# Mutational analysis of an antibody Fv against endoribonuclease YbeY

The target is endoribonuclease YbeY from Heteroscleromorpha. The site spans several strands and their neighbouring helices and loops, mixing hydrophobic and charged side chains.

Target sequence: MRGMPVWLKNLQSSVRFGEHLLRLQTNFILGLAGAGRYDVSVVCVESESIRNLNRVYRNVDRATDVLAFPYHEDTEPGALPPVQEEREEDYNLGDVILGISVIREECEREGVKLGHRLPVIFTHGLCHLLGYRHSTPSLTEQMYRREKALLTAFNNSFGTHVAPLTSETNY

Starting Fv: VH: QVQLQESGPGLVAPSQSLSITCTVSGFSRNNGEVNWVRQPPGKGLEWLGMIFGHVVRQYNSALKSRLSISKDNSKSQVFLKMNSLHTDDTARYYCARTDDDEARYWGQGTTLTVSS VL: DIVLTQSPASLSASVGETVTITCRASGNIEDKTAWYQQKQGKSPQLLVYSRDNLADGVPSRFSGSGSGTQYSLKINSLQPEDFGSYYCQHTYSSILTFGGGTKLEIK

Predicted starting complex, target first:
Amino acid sequence: MRGMPVWLKNLQSSVRFGEHLLRLQTNFILGLAGAGRYDVSVVCVESESIRNLNRVYRNVDRATDVLAFPYHEDTEPGALPPVQEEREEDYNLGDVILGISVIREECEREGVKLGHRLPVIFTHGLCHLLGYRHSTPSLTEQMYRREKALLTAFNNSFGTHVAPLTSETNY
Amino acid sequence: QVQLQESGPGLVAPSQSLSITCTVSGFSRNNGEVNWVRQPPGKGLEWLGMIFGHVVRQYNSALKSRLSISKDNSKSQVFLKMNSLHTDDTARYYCARTDDDEARYWGQGTTLTVSS
Amino acid sequence: DIVLTQSPASLSASVGETVTITCRASGNIEDKTAWYQQKQGKSPQLLVYSRDNLADGVPSRFSGSGSGTQYSLKINSLQPEDFGSYYCQHTYSSILTFGGGTKLEIK
Repeated sequence: MRGMPVWLKNLQSSVRFGEHLLRLQTNFILGLAGAGRYDVSVVCVESESIRNLNRVYRNVDRATDVLAFPYHEDTEPGALPPVQEEREEDYNLGDVILGISVIREECEREGVKLGHRLPVIFTHGLCHLLGYRHSTPSLTEQMYRREKALLTAFNNSFGTHVAPLTSETNY
Repeated sequence: QVQLQESGPGLVAPSQSLSITCTVSGFSRNNGEVNWVRQPPGKGLEWLGMIFGHVVRQYNSALKSRLSISKDNSKSQVFLKMNSLHTDDTARYYCARTDDDEARYWGQGTTLTVSS
Repeated sequence: DIVLTQSPASLSASVGETVTITCRASGNIEDKTAWYQQKQGKSPQLLVYSRDNLADGVPSRFSGSGSGTQYSLKINSLQPEDFGSYYCQHTYSSILTFGGGTKLEIK
């Protein structure tokens, strides 16, 4: 494939992590989702930056681990956004914003390695770009199943045992 | 091959607002990073800000309150807006596309003069 | 907030000489440096990226080097077209940070 569909940008310096590995993992997961024709921006930011985005776009003045900003706001779960070949913007799925320091702090509290959590957080954000939500028990189950399918295949390829961010048991 | 071209008003009065357009031509996806850089006469290069992806922007902290960067993907255009202009904002304004953190493609620049 | 201090600010040299321009960072920038040439009235042009890689079409008389906080651009056997301004840049935090520039003039 000419060029990688995941556009990774690291705008934070508080935490060292494996950027090259994350680029490979996110491109792999995007391919597993059947979305290898699309582009995704993955942006790693400082806690204050993601807090500002959360405040401006979600009216929540709090840093968080991940925000997703779909380019295609009406995408139904299980379907990919329609693409007209002449429209380059149709290939854009949107942004997944990673609050790296927040994620690291959560990992420290839970005893989980940051490198193992990052692909899980990305998968959650990608599912949001693809129209999945977790606002009701039914939607949560649908999103959990999608995350689980993607991460099961990811685990097989990377030799890991990571689990979905969306919880099946805590609806 | 990517080409960038800036267009702007040329002359603006103090306290007014500036809007400069960067038109990116050539086949590419709209997720690429575009940076704005200015150069006052006889002075060095000053980074103003960037736009990346759908919602991500960064701004020079000294100018942040006056700057806004946006884009129209359907027209392959990136916009720089600067409010409350001073005569010190007189400069040549460039857009540049960044690949792998290097500004590989530069527009020719457009000159803004802020004068009454 | 890593600041770049570029030296010298001005340099006079003759055609055929070898010159070195230095760029000092206030913190480790992990070889994430670039160098740009700007001729009078023209846009900047990328010369060197990732410390020591020449951009396409750049003559081999240009070379970049350094590590940590100290980086250099060397120009061997100066040609008439090499006179102009030179800027170092880092992208360690993924924003473009420029040095103050070096004006290279004919002696």

Heavy and light chain residues carry the prefixes H: and L:, target residues carry none, and numbering is sequential along each chain. All structures and outcomes are computed predictions, and real binding may differ. Each variant is built on and compared with the current lead, initially the starting Fv.

## 1. H:Phe27 and H:Arg29

Mutating H:phenylalanine 27 to leucine and H:arginine 29 to histidine leaves the modelled interaction about the same. Leucine loses a marginal contact with Glu88. Histidine gives up arginine's Asp39 salt bridge and its contacts with Arg37 and Tyr91, but hydrogen-bonds through its backbone to Glu88, which may compensate.

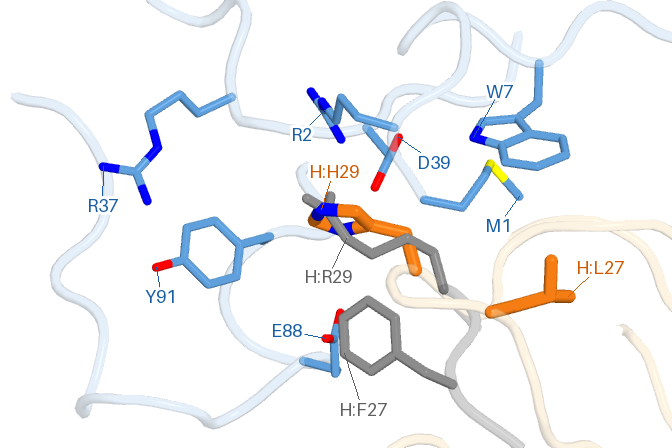
H:arginine 29 to histidine and H:phenylalanine 27 to leucine, old side chains gray and new ones orange, with target Arg37, Asp39, Glu88 and Tyr91 blue. Each close-up shows one of several predicted models, with close polar atoms joined by dashes; the discussion ignores those that don't recur across predictions.

## 2. H:Phe52 and L:Ser93

The variant with H:phenylalanine 52 to methionine and L:serine 93 to arginine underperforms in silico. Phenylalanine lies against Trp7, Lys9, Ser41 and Val43, whereas methionine retains only Lys9. Arginine engages Asn10 and Leu11, but the salt bridge from L:Glu30 to Arg16 disappears. Losing the broad aromatic face plausibly contributes, although neither mutation is isolated.

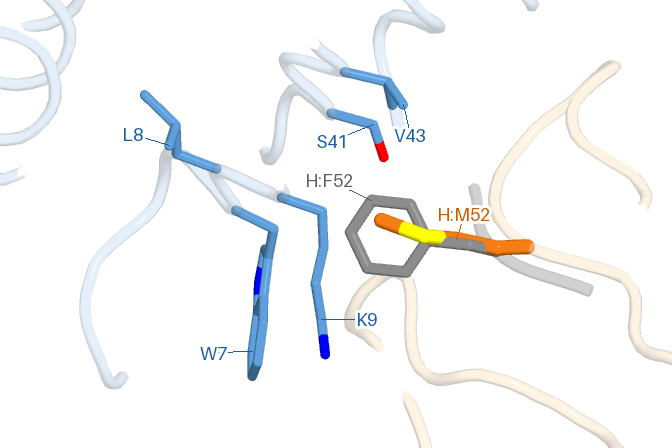
H:phenylalanine 52 to methionine, with Trp7, Lys9, Ser41 and Val43.

## 3. L:Ser93 and L:Ser94

Changing L:serine 93 to leucine and L:serine 94 to alanine makes little predicted difference. Position 94 loses its hydrogen bonds to Lys9 and Asn10, while leucine settles against Leu11 and Gln12, perhaps offsetting that loss.

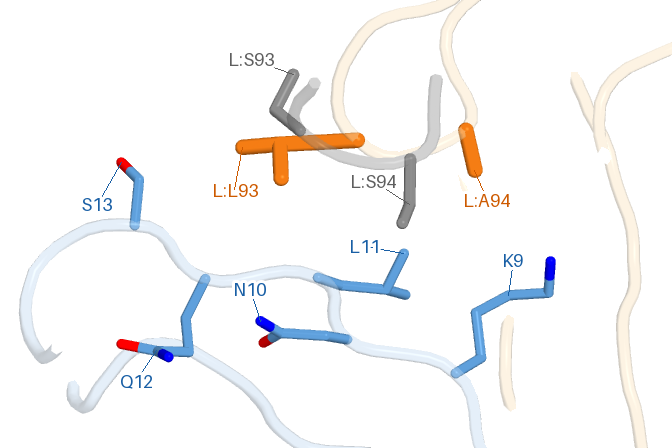
L:serine 93 to leucine and L:serine 94 to alanine, with Lys9, Asn10, Leu11 and Gln12.

## 4. H:Ser28 and H:Val55

With H:serine 28 to arginine and H:valine 55 to glycine, the modelled interaction gets much weaker. Arginine forms salt bridges with Asp39 and Glu88, but the Fv shifts position. Glycine lacks valine's contacts with Tyr57 and Phe69 and its backbone hydrogen bond to Asp95, suggesting that the added charge cannot replace this anchor.

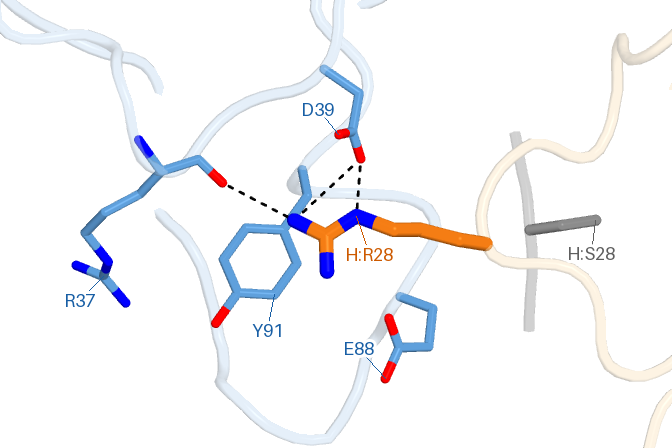
H:serine 28 to arginine, with Asp39, Glu88 and Tyr91, the old binder superimposed on the new pose.

## 5. H:Arg29 and H:Phe52

Combining H:arginine 29 to asparagine with H:phenylalanine 52 to tyrosine weakens the modelled interaction. The short, neutral asparagine loses the Asp39 salt bridge and makes no lasting contact. Tyrosine hydrogen-bonds to the Trp7 backbone but no longer rests against Trp7 or Ser41. Either loss could matter.

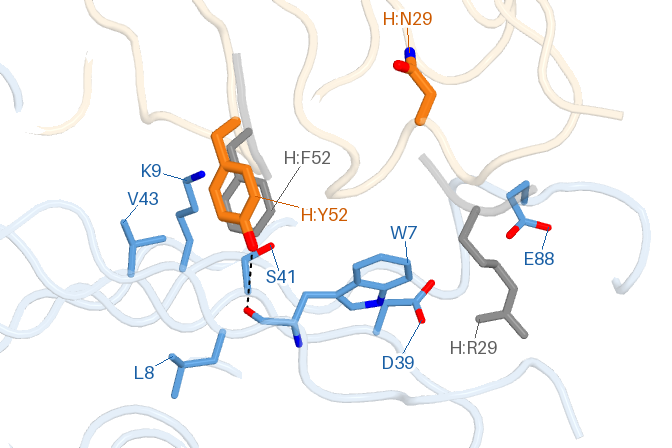
H:phenylalanine 52 to tyrosine and H:arginine 29 to asparagine, with Trp7, Lys9, Asp39 and Val43.

## 6. H:Arg29, H:Glu33 and H:Gly53

A variant carrying H:arginine 29 to lysine, H:glutamate 33 to asparagine and H:glycine 53 to alanine underperforms severely in silico. The Fv cannot be placed reliably, so its new contacts are unknown. Removing the charge that pairs H:Glu33 with Lys9 is one possible cause.

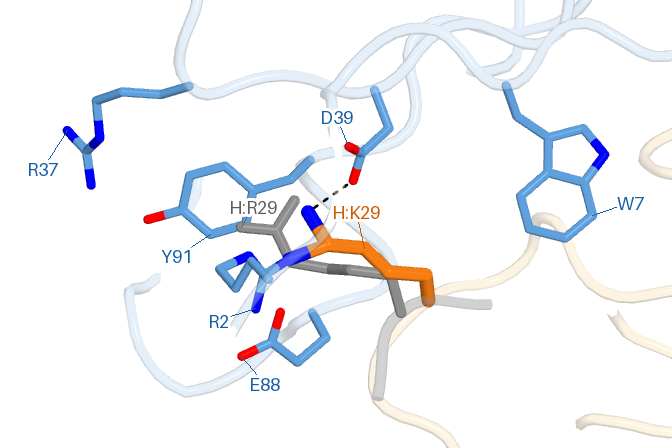
H:arginine 29 to lysine, with Arg37, Asp39 and Tyr91.

## 7. H:Arg29, H:Asn31 and L:Glu30

Together, H:arginine 29 to histidine, H:asparagine 31 to isoleucine and L:glutamate 30 to asparagine roughly match the current lead in silico. Histidine hydrogen-bonds to Arg2 and Asp39, while isoleucine drops asparagine's contacts with Trp7, Asp39 and Asn92. The light chain's salt bridge to Arg16 also goes, so it appears dispensable.

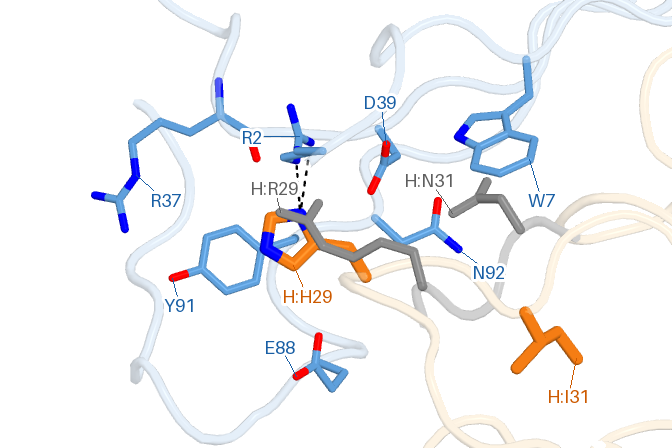
H:arginine 29 to histidine and H:asparagine 31 to isoleucine, with Arg2, Trp7, Asp39 and Asn92.

## 8. H:Asn31, H:Val56 and L:Glu30

After H:asparagine 31 to isoleucine, H:valine 56 to isoleucine and L:glutamate 30 to aspartate, the modelled interaction holds steady. The larger H:Ile56 reaches Ile97 as well as Val43, but H:Ile31 disengages and the shorter aspartate misses Arg16. Gains and losses may cancel.

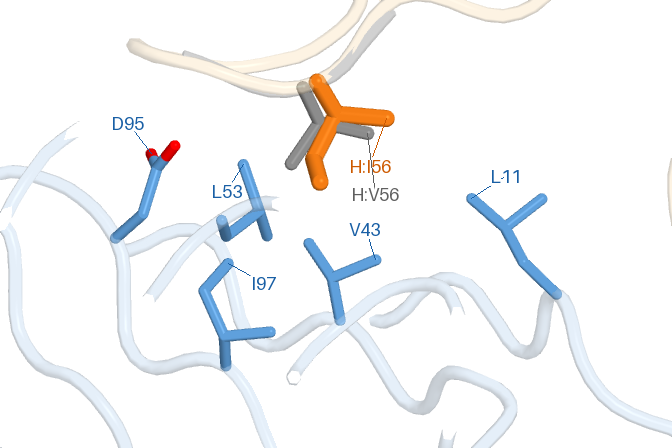
H:valine 56 to isoleucine, with Val43 and Ile97.

## 9. H:Arg29, H:Val56 and H:Gln58

Mutating H:arginine 29 to asparagine, H:valine 56 to lysine and H:glutamine 58 to tyrosine makes the modelled interaction far weaker. No dependable arrangement of the complex emerges. The original residues meet Asp39, Val43 and Leu11 respectively, and placing a charge beside hydrophobic Val43 may be costly.

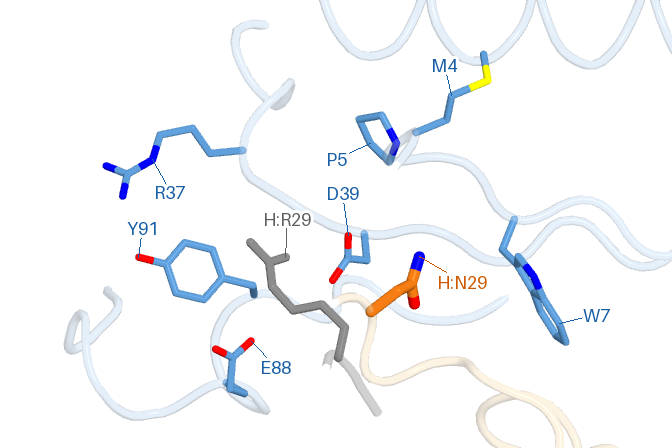
H:arginine 29 to asparagine, with Arg37, Asp39 and Tyr91.

## 10. H:Asn31, H:His54 and L:Ser93

The variant with H:asparagine 31 to isoleucine, H:histidine 54 to asparagine and L:serine 93 to proline outperforms in silico and becomes the current lead. Histidine leans on Phe69 and Tyr71, whereas H:Asn54 hydrogen-bonds to Asn92 and Asp95 while keeping the backbone bond to Asp95. Isoleucine makes no steady contact, and proline, like serine, only grazes Leu11. A compact amide suited to polar partners is the likeliest explanation, though it is not tested alone.

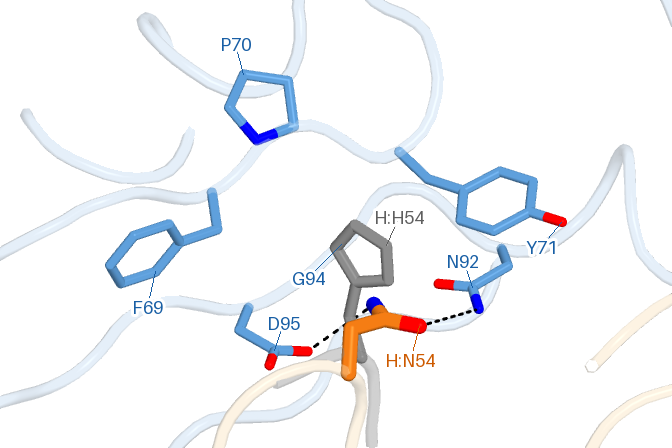
H:histidine 54 to asparagine, with Phe69, Tyr71, Asn92 and Asp95.

## 11. H:Asn54 and L:Ser94

With H:asparagine 54 to tryptophan and L:serine 94 to isoleucine, the modelled interaction gets weaker. Tryptophan returns to Phe69 and Tyr71 and forfeits the side-chain hydrogen bonds to Asn92 and Asp95, while isoleucine loosens the Leu11 contact. This fits a preference for hydrogen bonding over aromatic bulk at H:54.

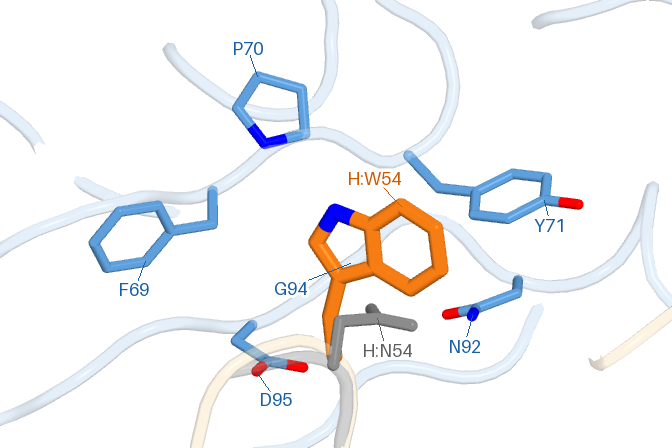
H:asparagine 54 to tryptophan, with Phe69, Tyr71, Asn92 and Asp95.

## 12. H:Gly53, H:Asp101 and L:Ser94

Changing H:glycine 53 to leucine, H:aspartate 101 to asparagine and L:serine 94 to alanine has no clear predicted effect. Leucine fills space against Trp7 and Ser41, and both other new residues hydrogen-bond to Lys9, alanine through its backbone. However, H:Asn54 loses its backbone bond to Asp95, possibly cancelling these gains.

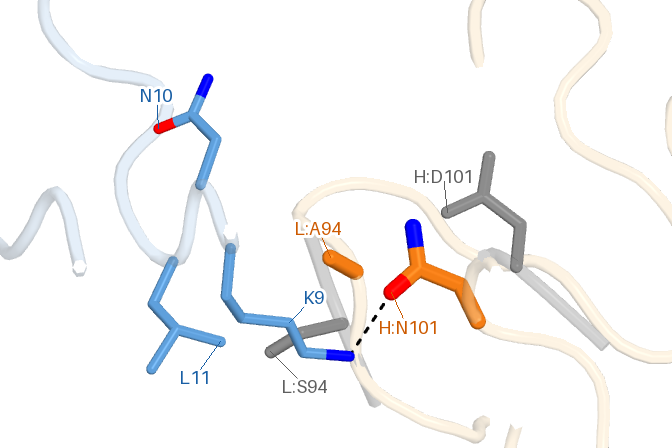
L:serine 94 to alanine and H:aspartate 101 to asparagine, with Lys9, Asn10 and Leu11.

## 13. H:Asp101 and L:Ser94

Pairing H:aspartate 101 to glutamate with L:serine 94 to arginine performs much like the current lead in silico. Glutamate loses an already faint contact with Lys9. Arginine keeps Leu11 and adds a hydrogen bond to the Asn10 backbone, without evident benefit.

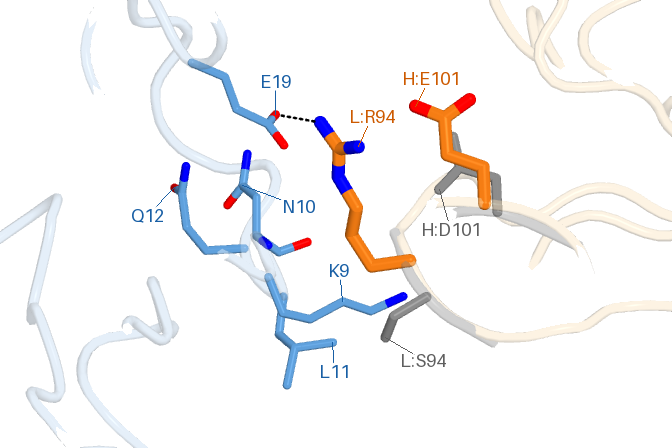
L:serine 94 to arginine and H:aspartate 101 to glutamate, with Lys9, Asn10 and Leu11.

## 14. H:Asp101 and L:Ser94

Mutating H:aspartate 101 to histidine and L:serine 94 to tyrosine leaves the modelled interaction essentially unchanged. Histidine stays clear of the target, and tyrosine meets Leu11 as serine does. Both positions seem permissive in this background.

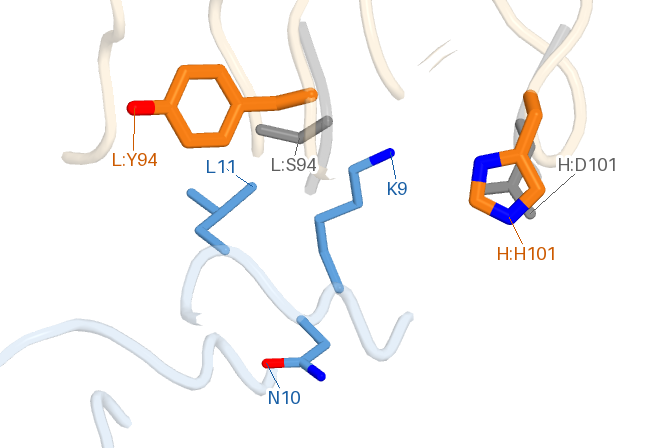
L:serine 94 to tyrosine and H:aspartate 101 to histidine, with Lys9, Asn10 and Leu11.

## 15. H:Gly32, H:Gly53 and L:Ser94

The combination of H:glycine 32 to phenylalanine, H:glycine 53 to leucine and L:serine 94 to glycine underperforms by a wide margin in silico. Phenylalanine finds no partner, leucine presses against Ser41 and Asp95, and L:Gly94 largely releases Leu11. H:Asn54 again loses its backbone bond to Asp95. Since H:Leu53 is tolerated in variant 12, the added ring may crowd the loops, though L:Gly94 could contribute.

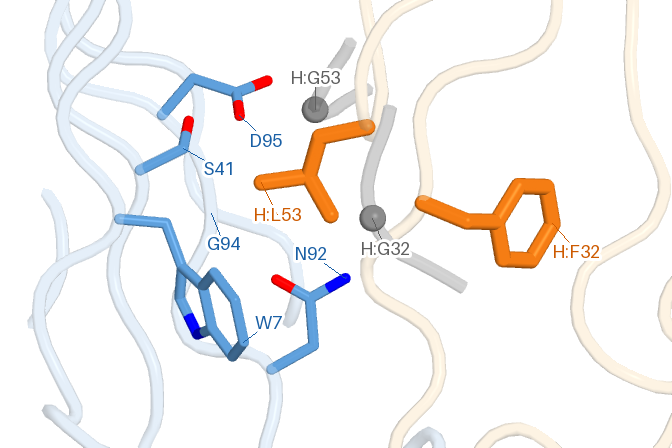
H:glycine 53 to leucine and H:glycine 32 to phenylalanine, with Trp7, Ser41 and Asp95.

## 16. L:Thr33 and L:Thr91

With L:threonine 33 to leucine and L:threonine 91 to aspartate, the modelled interaction gets stronger, and this variant becomes the current lead. Neither position steadily touches the target before or after, so direct contacts do not explain the gain. H:Arg29 moves from Arg37 and Tyr91 toward Trp7 and the Met4 backbone, and H:Ile31 now meets Trp7, suggesting an indirect effect on loop placement.

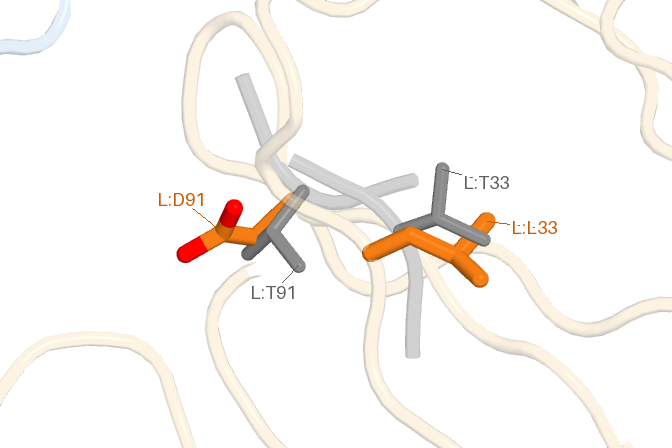
L:threonine 91 to aspartate and L:threonine 33 to leucine, with no target residue near enough to show.

## 17. H:Glu33 and H:Asp101

Changing H:glutamate 33 to aspartate and H:aspartate 101 to asparagine weakens the modelled interaction. In the current lead, both acids form salt bridges with Lys9. The shorter H:Asp33 no longer reaches it, and neutral H:Asn101 offers only a hydrogen bond, so lost charge pairing is the probable cause.

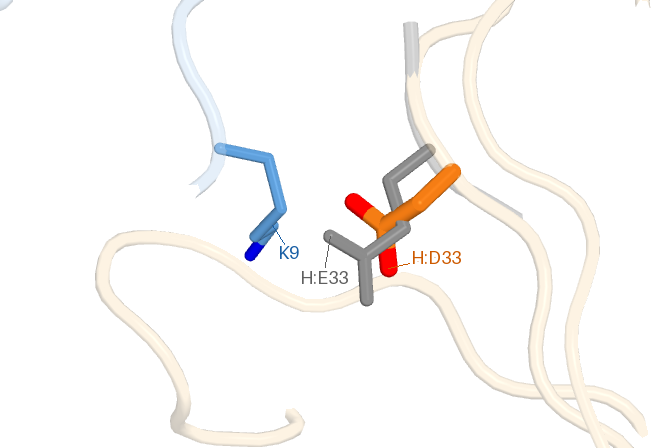
H:glutamate 33 to aspartate, with Lys9.

## Final design and target preferences

Variant 16 is the best design overall and outperforms the start in silico, with a confidently predicted interface. It carries H:Ile31, H:Asn54 and L:Pro93 from variant 10, plus L:Leu33 and L:Asp91.

Final Fv: VH: QVQLQESGPGLVAPSQSLSITCTVSGFSRNIGEVNWVRQPPGKGLEWLGMIFGNVVRQYNSALKSRLSISKDNSKSQVFLKMNSLHTDDTARYYCARTDDDEARYWGQGTTLTVSS VL: DIVLTQSPASLSASVGETVTITCRASGNIEDKLAWYQQKQGKSPQLLVYSRDNLADGVPSRFSGSGSGTQYSLKINSLQPEDFGSYYCQHDYPSILTFGGGTKLEIK

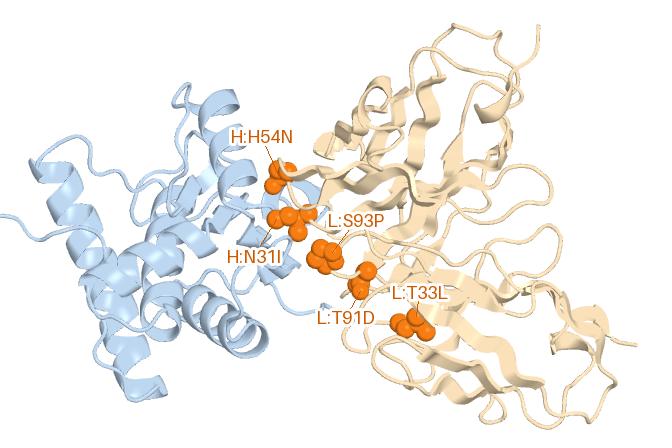
The final complex, target pale blue and binder pale orange, with side chains that differ from the start as orange spheres.

The predictions favor an interface carried mainly by the heavy chain. Its hydrophobic centre uses an aromatic H:Phe52 against Trp7, Lys9 and Val43, H:Val55 against Tyr57 and Phe69, and valine or isoleucine at H:56 against Val43. Beside these, they favor a small amide at H:54 for Asn92 and Asp95, and an acid at H:33 long enough to reach Lys9, supported by H:Asp101. H:Arg29 and H:Ile31 cover Trp7 and Asp39, with their neighbours engaging Glu88, although histidine is tolerated at H:29 in the starting background. L:30 and L:94 accept several side chains, and positions without target contact can still matter.

The predictions argue against leaving Lys9 without an acidic partner. Other mutations to avoid, each judged only in combination, are methionine or tyrosine at H:52, a large aromatic at H:32 or H:54, glycine at H:55, lysine at H:56 and asparagine at H:29.